# Fitting a nanobody to the helices of an FBD domain-containing protein

The surface this nanobody covers is mostly helical, with exposed leucines and aromatic rings lying among charged side chains. It belongs to an FBD domain-containing protein from Coriobacteriia. All structures and binding effects here are computed, not measured, and may be mistaken.

Target sequence: MALLERSESYGELQRVVDYLYKNARIVERLDVILAAETFDICADLREIVDLLPPGAYTRVALCVQLNSSIAGHGWGYTYGTVE

Starting nanobody: EVQLVESGGGLVQPGGSLRLSCAASGFTFDDNDVIHWVRRAPGKGEELVARIRLKDGDTYYADSVKGRFTISADISKNTAYLQMNSLRVEDTAVYYCARTNLPPGSLEYGGGRNHWGQGTLVTVSS

Backbone model:
């Protein structure tokens, strides 16, 4: 029997998103990767970021992409979603 | 004005070594800074190569360069370095350094275009 628990890294990706759009309306995939490294997010969440297609993202578009990957891994409870 | 200036690129044979430098001007590196080396090869997207967190000296390397490249920084010289050993043809790229800041307490957003240098070309070829 396994207990479903939130990760101690819950919410880390939301901090990355908030950081990215503090002073920008559009970011590129590399900006997301560099921000993820700056926050030293956990390996699972780095994988989510690495799955981003090349391109430039508004906040809404980035969150859609990240949430799709989180859902595809079944991590919505564990790591949360982003907005 | 805030600048990062890369240098040390050049033409080198496979198996050779180069050391890249990233000199900061207009600001001083501090404990809140994370310094990244990124490369762009022809026909490929940008790849994070290495980064160093100045607060504790912690490093990260892409799997493609682990064991061959070493990132370091000398705060007293306001400069970061990338030592590249055992170079391969696939390491051919323009190398850029970039700066981001650790939150909270960061003075400004890092990682934008104005915190990137012009790049330095590394060509690995027989």
């Amino acid at each position: 029997m396994a207990l479903l628990e939130r990760s101690e890294s819950y919410g880390e990706l939301q901090r990355v998103v908030d950081y990215l759009y503090k002073n920008a309306r559009i970011v590129e995939r590399l900006d997301v990767i560099l921000a993820a490294e700056t926050f030293d997010i956990c390996a699972d969440l780095r994988e989510i970021v690495d799955l981003l297609p090349p391109g430039a993202y508004t906040r809404v578009a980035l969150c859609v992409q990240l949430n799709s990957s989180i859902a595809g891994h079944g991590w919505g409870y564990t790591y949360g979603t982003v907005e | 004005e805030v600048q990062l200036v890369e240098s040390g690129g050049g033409l080198v044979q496979p198996g050779g070594s180069l050391r890249l430098s990233c000199a900061a001007s207009g600001f001083t590196f501090d404990d809140n800074d994370v310094i990244h080396w990124v490369r762009r090869a022809p026909g490929k997207g940008e790849e994070l190569v290495a980064r160093i967190r100045l607060k504790d000296g912690d490093t990260y390397y892409a799997d493609s360069v682990k064991g061959r490249f070493t990132i370091s920084a000398d705060i007293s010289k306001n400069t970061a370095y990338l030592q590249m050993n055992s170079l391969r043809v696939e390491d051919t790229a323009v190398y850029y350094c970039a700066r981001t800041n650790l939150p909270p307490g960061s003075l400004e957003y890092g990682g934008g275009r104005n915190h990137w240098g012009q790049g330095t070309l590394v060509t690995v070829s027989s």

Numbering is sequential along each chain, with no antibody scheme applied. In the starting model, the nanobody's framework covers target Leu30, Ile33 and Leu34. Its second binding loop, CDR2, sets Arg51 and Arg53 against the target's acidic Glu37 and Asp40, while the long CDR3 reaches target Thr38, Phe39 and Tyr19. Each nanobody mutant is built on the current lead, initially this starting design, and compared with it.

## CDR3 between target Thr38 and Tyr19

Thr100Val/Tyr109Pro ranks worse than the starting design and is dropped. Binder Thr100 touches target Thr38 and hydrogen-bonds to it, while binder Tyr109 rests on target Tyr19. Valine lacks the hydroxyl and proline the aromatic ring, but the mutant cannot be placed reliably on the target, so its new contacts are unknown.

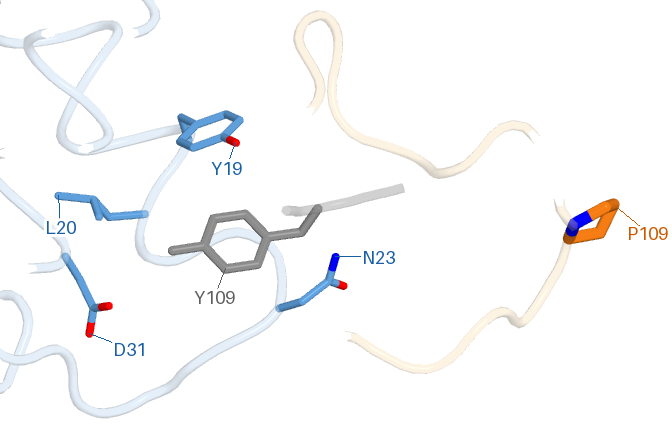
Tyr109Pro is overlaid on the earlier pose, old side chain in gray and new in orange, with target Tyr19, Leu20, Asn23 and Asp31 in blue. Dashes in these pictures mark polar contacts in a single prediction; only those that persist from model to model count as bonds in the text.

With Thr100Tyr/Gly111Ile, predicted binding is far weaker. A bulky ring replaces the threonine beside target Thr38, and a branched side chain replaces a glycine that grazes target Asp31. Crowding or lost loop flexibility could be responsible, though there is no dependable model of the complex to check.

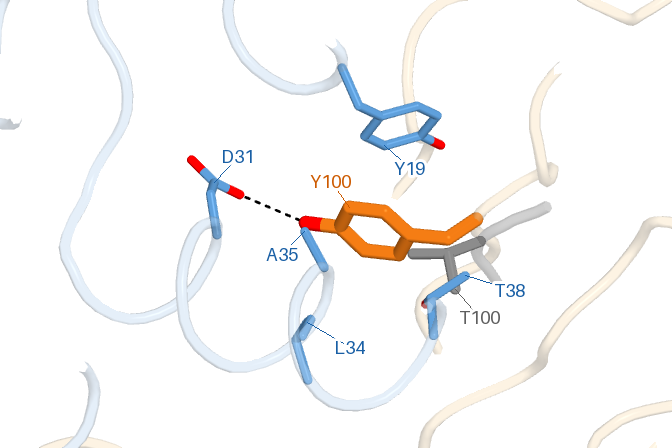
Thr100Tyr is shown with target Tyr19, Leu34, Ala35 and Thr38.

The calculation favors Pro103Leu/Asn114Ile, which becomes the current lead. Binder Asn114 has no stable partner, whereas Ile114 lies against target Tyr19 and Asp31. Binder Leu103 gives up the proline's contact with target Phe39. The nanobody also shifts, bringing its Thr100 against target Tyr19. Added nonpolar packing on that ring is a plausible benefit, but neither mutation is tested alone.

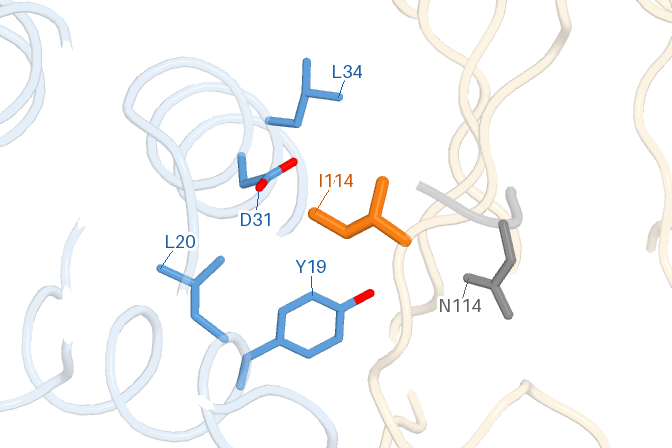
Asn114Ile appears near target Tyr19, Asp31 and Leu34, with the old binder overlaid on the new pose.

Tyr109Pro/Gly111Ser/Arg113Asn ranks higher, and all three mutations are carried forward. Binder Tyr109, which by now has no lasting contact, gives way to a proline resting on target Asn23. Where binder Arg113 only brushes target Tyr19 and Asn23, Asn113 forms backbone-mediated hydrogen bonds with both and leans on the tyrosine. Binder Ser111 stays peripheral, and Ile114 gains target Leu34. The loop seems to fit more closely, and Tyr109Pro has now appeared in both a favored and a disfavored mutant, a reminder that context matters.

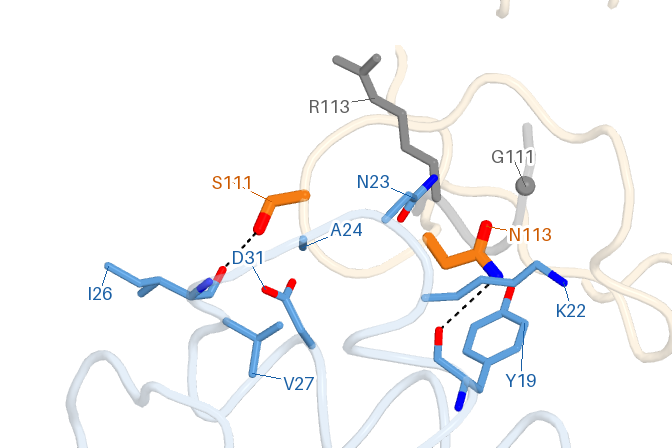
Arg113Asn and Gly111Ser are shown with target Tyr19, Asn23, Ala24, Ile26 and Asp31.

## Around target Thr38 and Leu34

Thr100Val/Gly112Asn is strongly disfavored. Binder Val100 preserves the packing on target Tyr19 and Thr38 but cannot hydrogen-bond to the latter, although binder His36 takes up a bond there. Binder Asn112 only skims target Asn23 and Ala24, losing the glycine's light touch on Tyr19 and Leu20. The cost may lie in the missing hydroxyl, the altered loop or both.

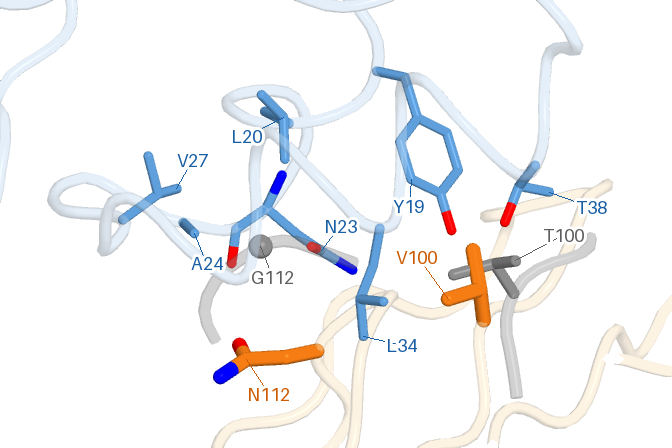
Thr100Val and Gly112Asn are shown with target Tyr19, Leu20, Asn23, Ala24 and Thr38.

Val34Ile/Leu107Ile ranks lower than the current lead. In CDR1, isoleucine meets target Thr38 just as valine does, while binder Ile107 picks up only a faint contact with target Asn23. Elsewhere, binder Arg53 loses its salt bridge to target Asp40, and binder Arg40 gains one to target Glu28. These mixed changes do not clearly explain the result.

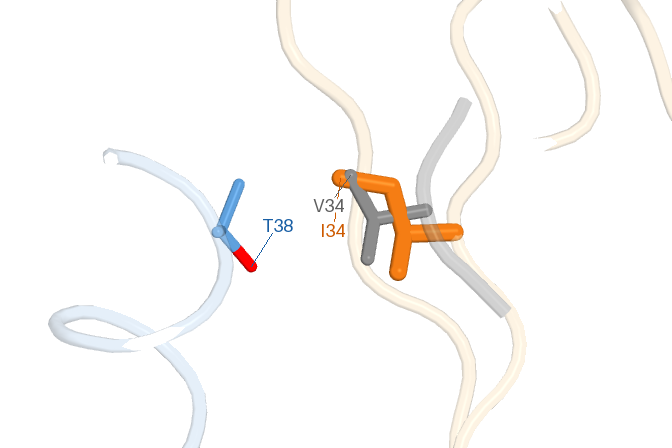
Val34Ile is shown beside target Thr38.

Predicted binding falls sharply with Ala98Thr/Leu102His. Binder Leu102 sits against target Thr38 and Phe39, a setting that probably suits leucine better than the more polar histidine. Binder Ala98 just reaches target Leu34, and threonine adds bulk there. The mutant has no reliable pose, so neither explanation can be confirmed.

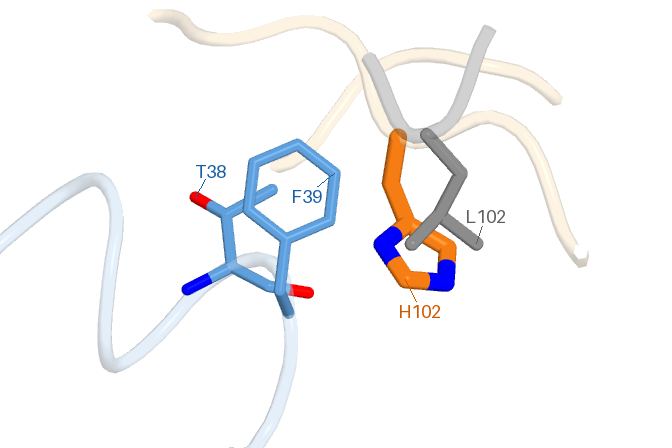
Leu102His is shown beside target Thr38 and Phe39.

Thr100Ile/Ser111Gln probably ranks worse, and the current lead stays. Binder Ile100 adds target Ala35 to its packing on Tyr19 and Thr38, but forfeits the hydrogen bond to Thr38, with binder His36 again stepping in. Binder Gln111 merely grazes target Asn23. Extra nonpolar surface at position 100 may not make up for the hydroxyl.

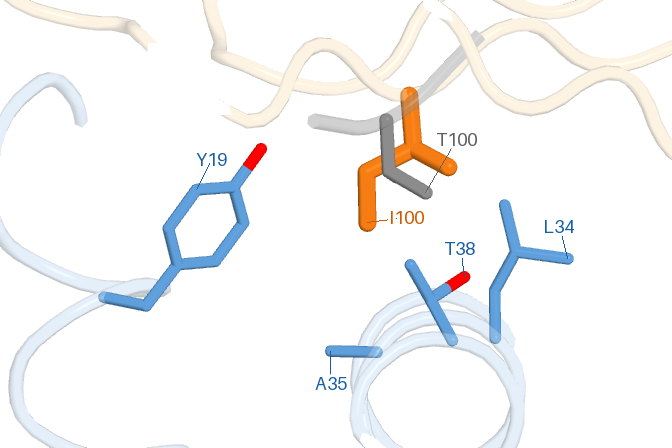
Thr100Ile is shown with target Tyr19, Leu34, Ala35 and Thr38.

## The patch between the target's helices

Asp58Ser/Gly112Phe gives stronger predicted binding and becomes the current lead. Position 58 in CDR2 has no steady partner before or after. In CDR3, a glycine with only glancing contacts becomes a ring lying against target Tyr19, Leu20, Leu34, Ala35 and Thr38, a largely nonpolar patch spanning two helices. As the pose adjusts, binder Arg53 hydrogen-bonds to the backbone of target Glu37 and Thr38, and binder Leu102 replaces Thr100 against target Tyr19. Covering that patch is the likeliest source of the gain, although removing the charge at position 58 may contribute.

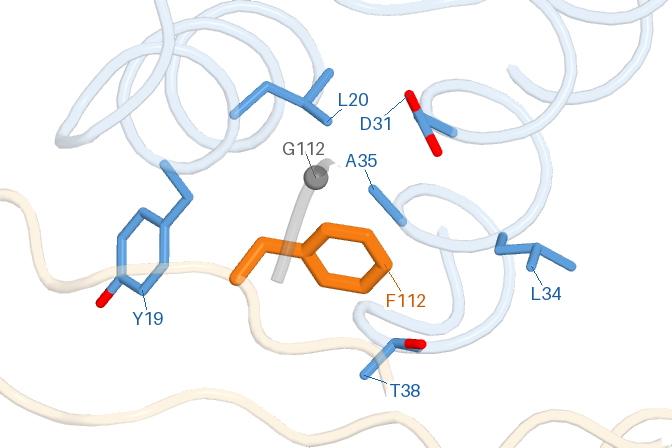
Gly112Phe appears among target Tyr19, Leu20, Leu34, Ala35 and Thr38, with the old binder overlaid on the new pose.

Arg51His/Gly110Met/Phe112Thr ranks far lower. Histidine, shorter than arginine and mostly neutral, loses the salt bridges to target Glu37 and Asp40. In the shifted pose, binder Thr112 leaves the nonpolar patch and only brushes target Asn23, while binder Met110 finds no stable partner. Two apparent anchors go at once, so their shares cannot be separated.

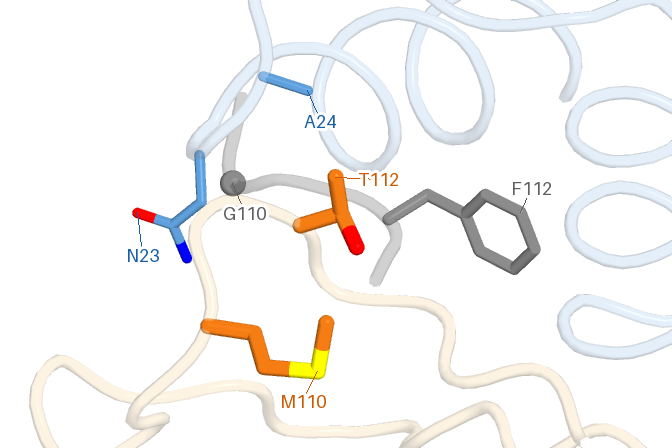
Phe112Thr and Gly110Met appear with target Asn23 and Ala24, with the old binder overlaid on the new pose.

## CDR3 along target Arg15, Tyr19 and Lys22

The calculation strongly disfavors Leu107Glu/Gly110Tyr/Ser111Arg. Binder Tyr110 does reach target Tyr19, but Arg111 loses the serine's packing on target Lys22, and binder Glu107 engages nothing steadily. Binder Glu108, which in the current lead pairs with target Arg15 and hydrogen-bonds to Tyr19, trades both for a salt bridge to Lys22. The new aromatic contact apparently fails to repay the rearrangement around it.

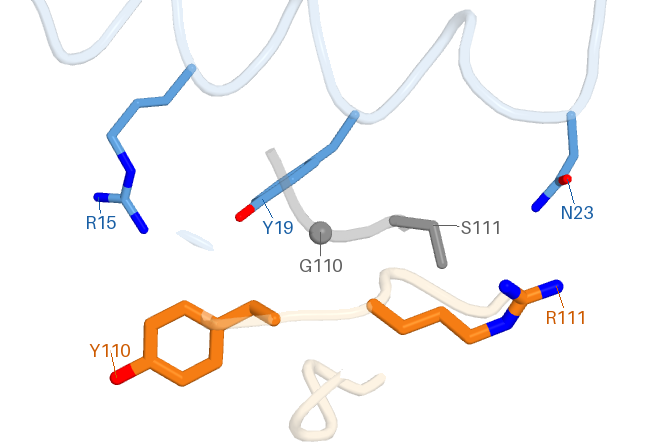
Gly110Tyr and Ser111Arg appear with target Arg15, Tyr19 and Asn23, with the old binder overlaid on the new pose.

For Gly110Asp/Ile114Thr, predicted binding is much weaker. Binder Gly110 lightly touches target Asp18, Tyr19 and Lys22, and binder Ile114 rests on target Asp31; neither replacement holds a contact. The salt bridge from binder Glu108 to target Arg15 also disappears. Aspartate may disturb the loop's shape, while the smaller threonine offers less packing surface.

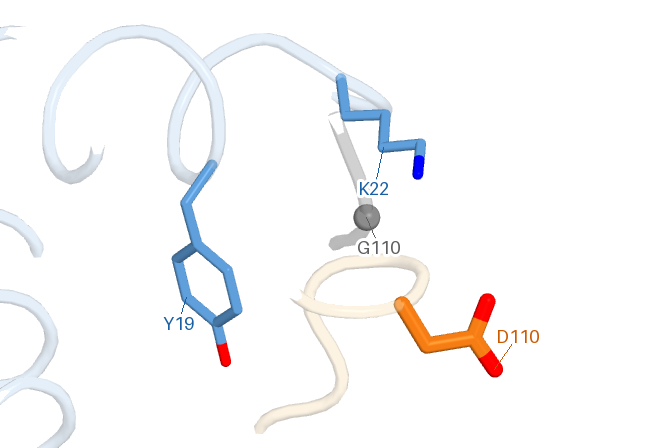
Gly110Asp is shown with target Tyr19 and Lys22.

Glu108Phe/Gly110Glu/Ser111Gly ranks far below the current lead. Phenylalanine can reproduce neither glutamate's salt bridge to target Arg15 nor its hydrogen bond to Tyr19. Binder Gly111 retains only a faint touch on target Lys22, and binder Pro109 loses its contacts with target Asp18 and Lys22. A new backbone hydrogen bond between binder Glu110 and target Asn23 seems poor compensation.

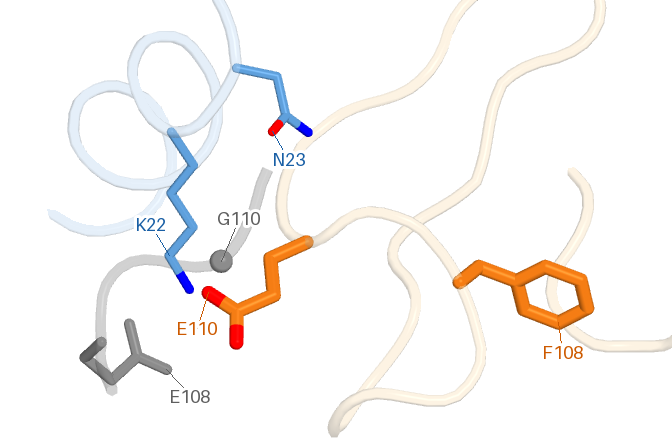
Gly110Glu and Glu108Phe appear with target Lys22 and Asn23, with the old binder overlaid on the new pose.

## CDR3 across target Asp31, Leu34 and Thr38

Gly110Leu/Phe112Gly is heavily disfavored. Without its ring, binder position 112 only skims target Asn23 and Ala24, and binder Leu110 makes no lasting contact. The nanobody shifts, and its Glu108 loses the bonds to target Arg15 and Tyr19. A hydrophobic side chain two positions away does not appear to substitute for the phenylalanine.

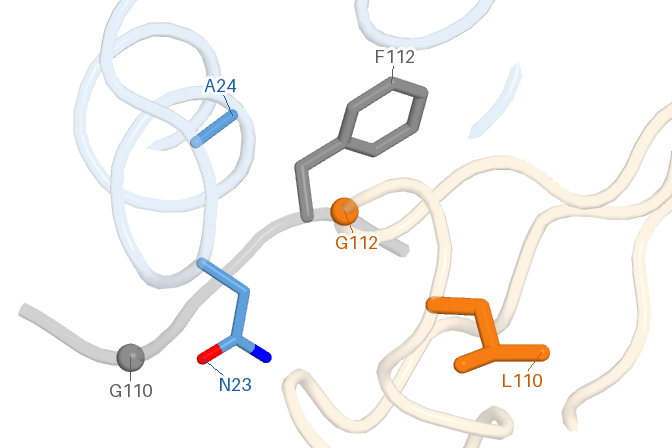
Phe112Gly and Gly110Leu appear with target Asn23 and Ala24, with the old binder overlaid on the new pose.

Thr100Tyr/Phe112Met also ranks far worse. Methionine is hydrophobic but lacks the flat, rigid ring that spans target Tyr19 and Leu34, and tyrosine may be too large for threonine's place beside target Thr38. Both are inferences from chemistry, since the mutant yields no trustworthy pose.

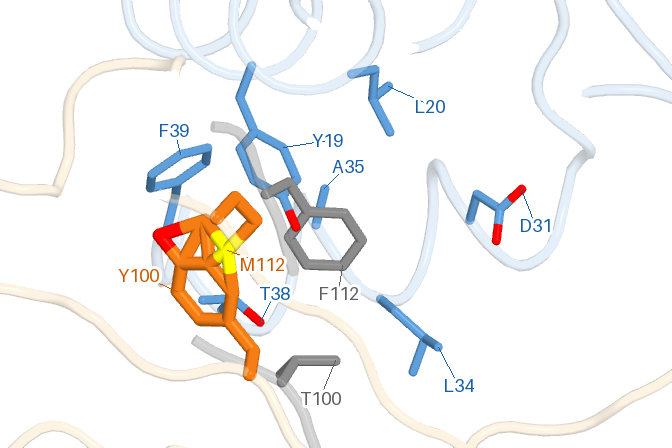
Phe112Met and Thr100Tyr are shown with target Tyr19, Leu20, Leu34, Ala35 and Thr38.

Leu107Trp/Phe112Arg greatly weakens predicted binding. Binder Arg112 sits outside the nonpolar patch, grazing target Asn23 and Asp31, as might be expected for a charge that is costly to bury. Binder Trp107 exchanges leucine's slight contact with target Lys22 for a slight one with Tyr19. The pose moves, and binder Glu108 again parts from target Arg15.

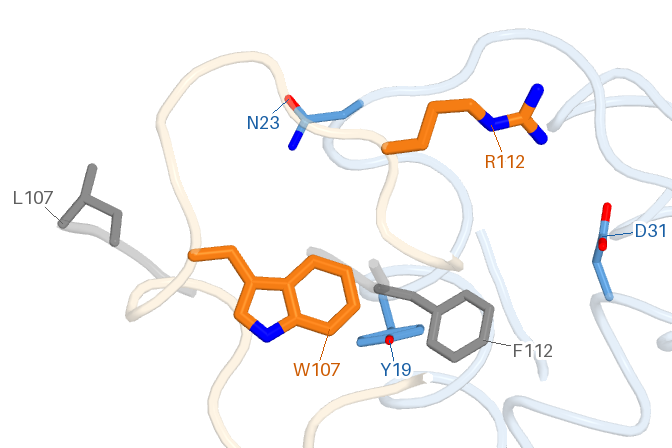
Phe112Arg and Leu107Trp appear with target Tyr19, Asn23 and Asp31, with the old binder overlaid on the new pose.

Gly110Asn/Ile114Tyr ranks much lower. Binder Tyr114 keeps the packing on target Asp31, adds a hydrogen bond to it and reaches target Leu34. However, binder Asn110 has no stable partner, and binder Leu102 comes off target Tyr19 and Phe39. The local gains may be outweighed by a poorer fit elsewhere in CDR3.

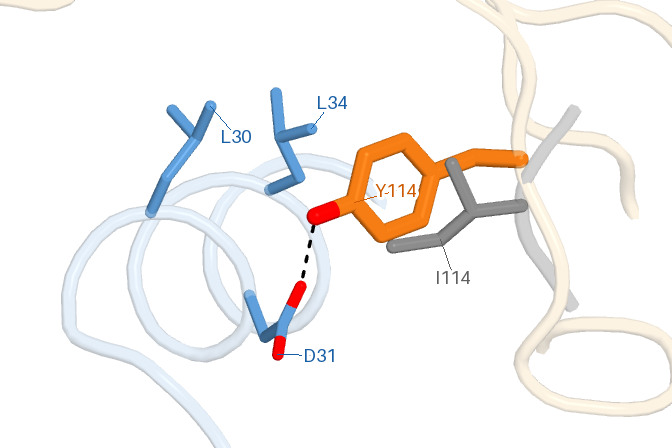
Ile114Tyr is shown with target Leu30, Asp31 and Leu34.

Thr100Arg/Leu107Val is strongly disfavored by the calculation. A long, charged side chain replaces the compact threonine bonded to target Thr38, while valine replaces a leucine that hardly reaches target Lys22. The first change looks more disruptive, but no reliable pose is available to show it.

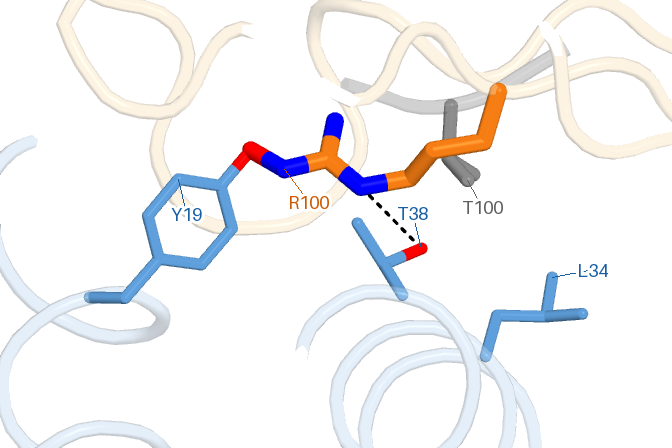
Thr100Arg is shown with target Tyr19, Leu34 and Thr38.

## The whole interface

The best design overall carries Asp58Ser/Pro103Leu/Tyr109Pro/Gly111Ser/Gly112Phe/Arg113Asn/Asn114Ile. It ranks far better than the start, and its interface is predicted with confidence.

Final nanobody: EVQLVESGGGLVQPGGSLRLSCAASGFTFDDNDVIHWVRRAPGKGEELVARIRLKDGSTYYADSVKGRFTISADISKNTAYLQMNSLRVEDTAVYYCARTNLLPGSLEPGSFNIHWGQGTLVTVSS

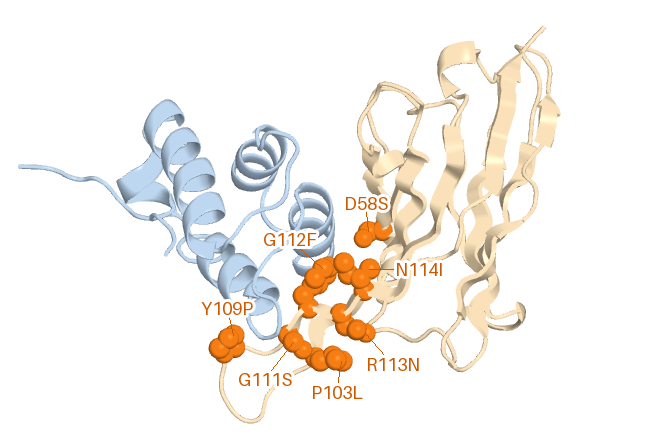
The final complex shows the target in pale blue and the binder in pale orange, with side chains that differ from the start as orange spheres.

The predictions favor a binder that covers the patch formed by target Tyr19, Leu20, Leu34, Ala35 and Thr38 with a large nonpolar ring, here Phe112. Beside it they favor a small hydroxyl-bearing residue, binder Thr100, bonded to target Thr38, and a hydrophobic one, binder Leu102, reaching target Tyr19 and Phe39. The binder's Val38, Leu48 and Trp116, never varied here, extend the nonpolar cover over target Leu30, Ile33 and Leu34, while its Ile114 rests on target Asp31.

At the edges, the favored designs match charges: binder Arg51 and Arg53 face target Glu37 and Asp40, and binder Glu108 faces target Arg15. The binder's compact Pro109, Gly110 and Ser111 run closely past target Asp18, Tyr19 and Lys22.

The predictions argue against replacing binder Thr100 or Phe112, giving Gly110 a side chain, or sacrificing those salt bridges for an isolated new contact. Because every mutant combines mutations, these preferences are inferred from recurring patterns and modelled contacts, and no single position is tested alone.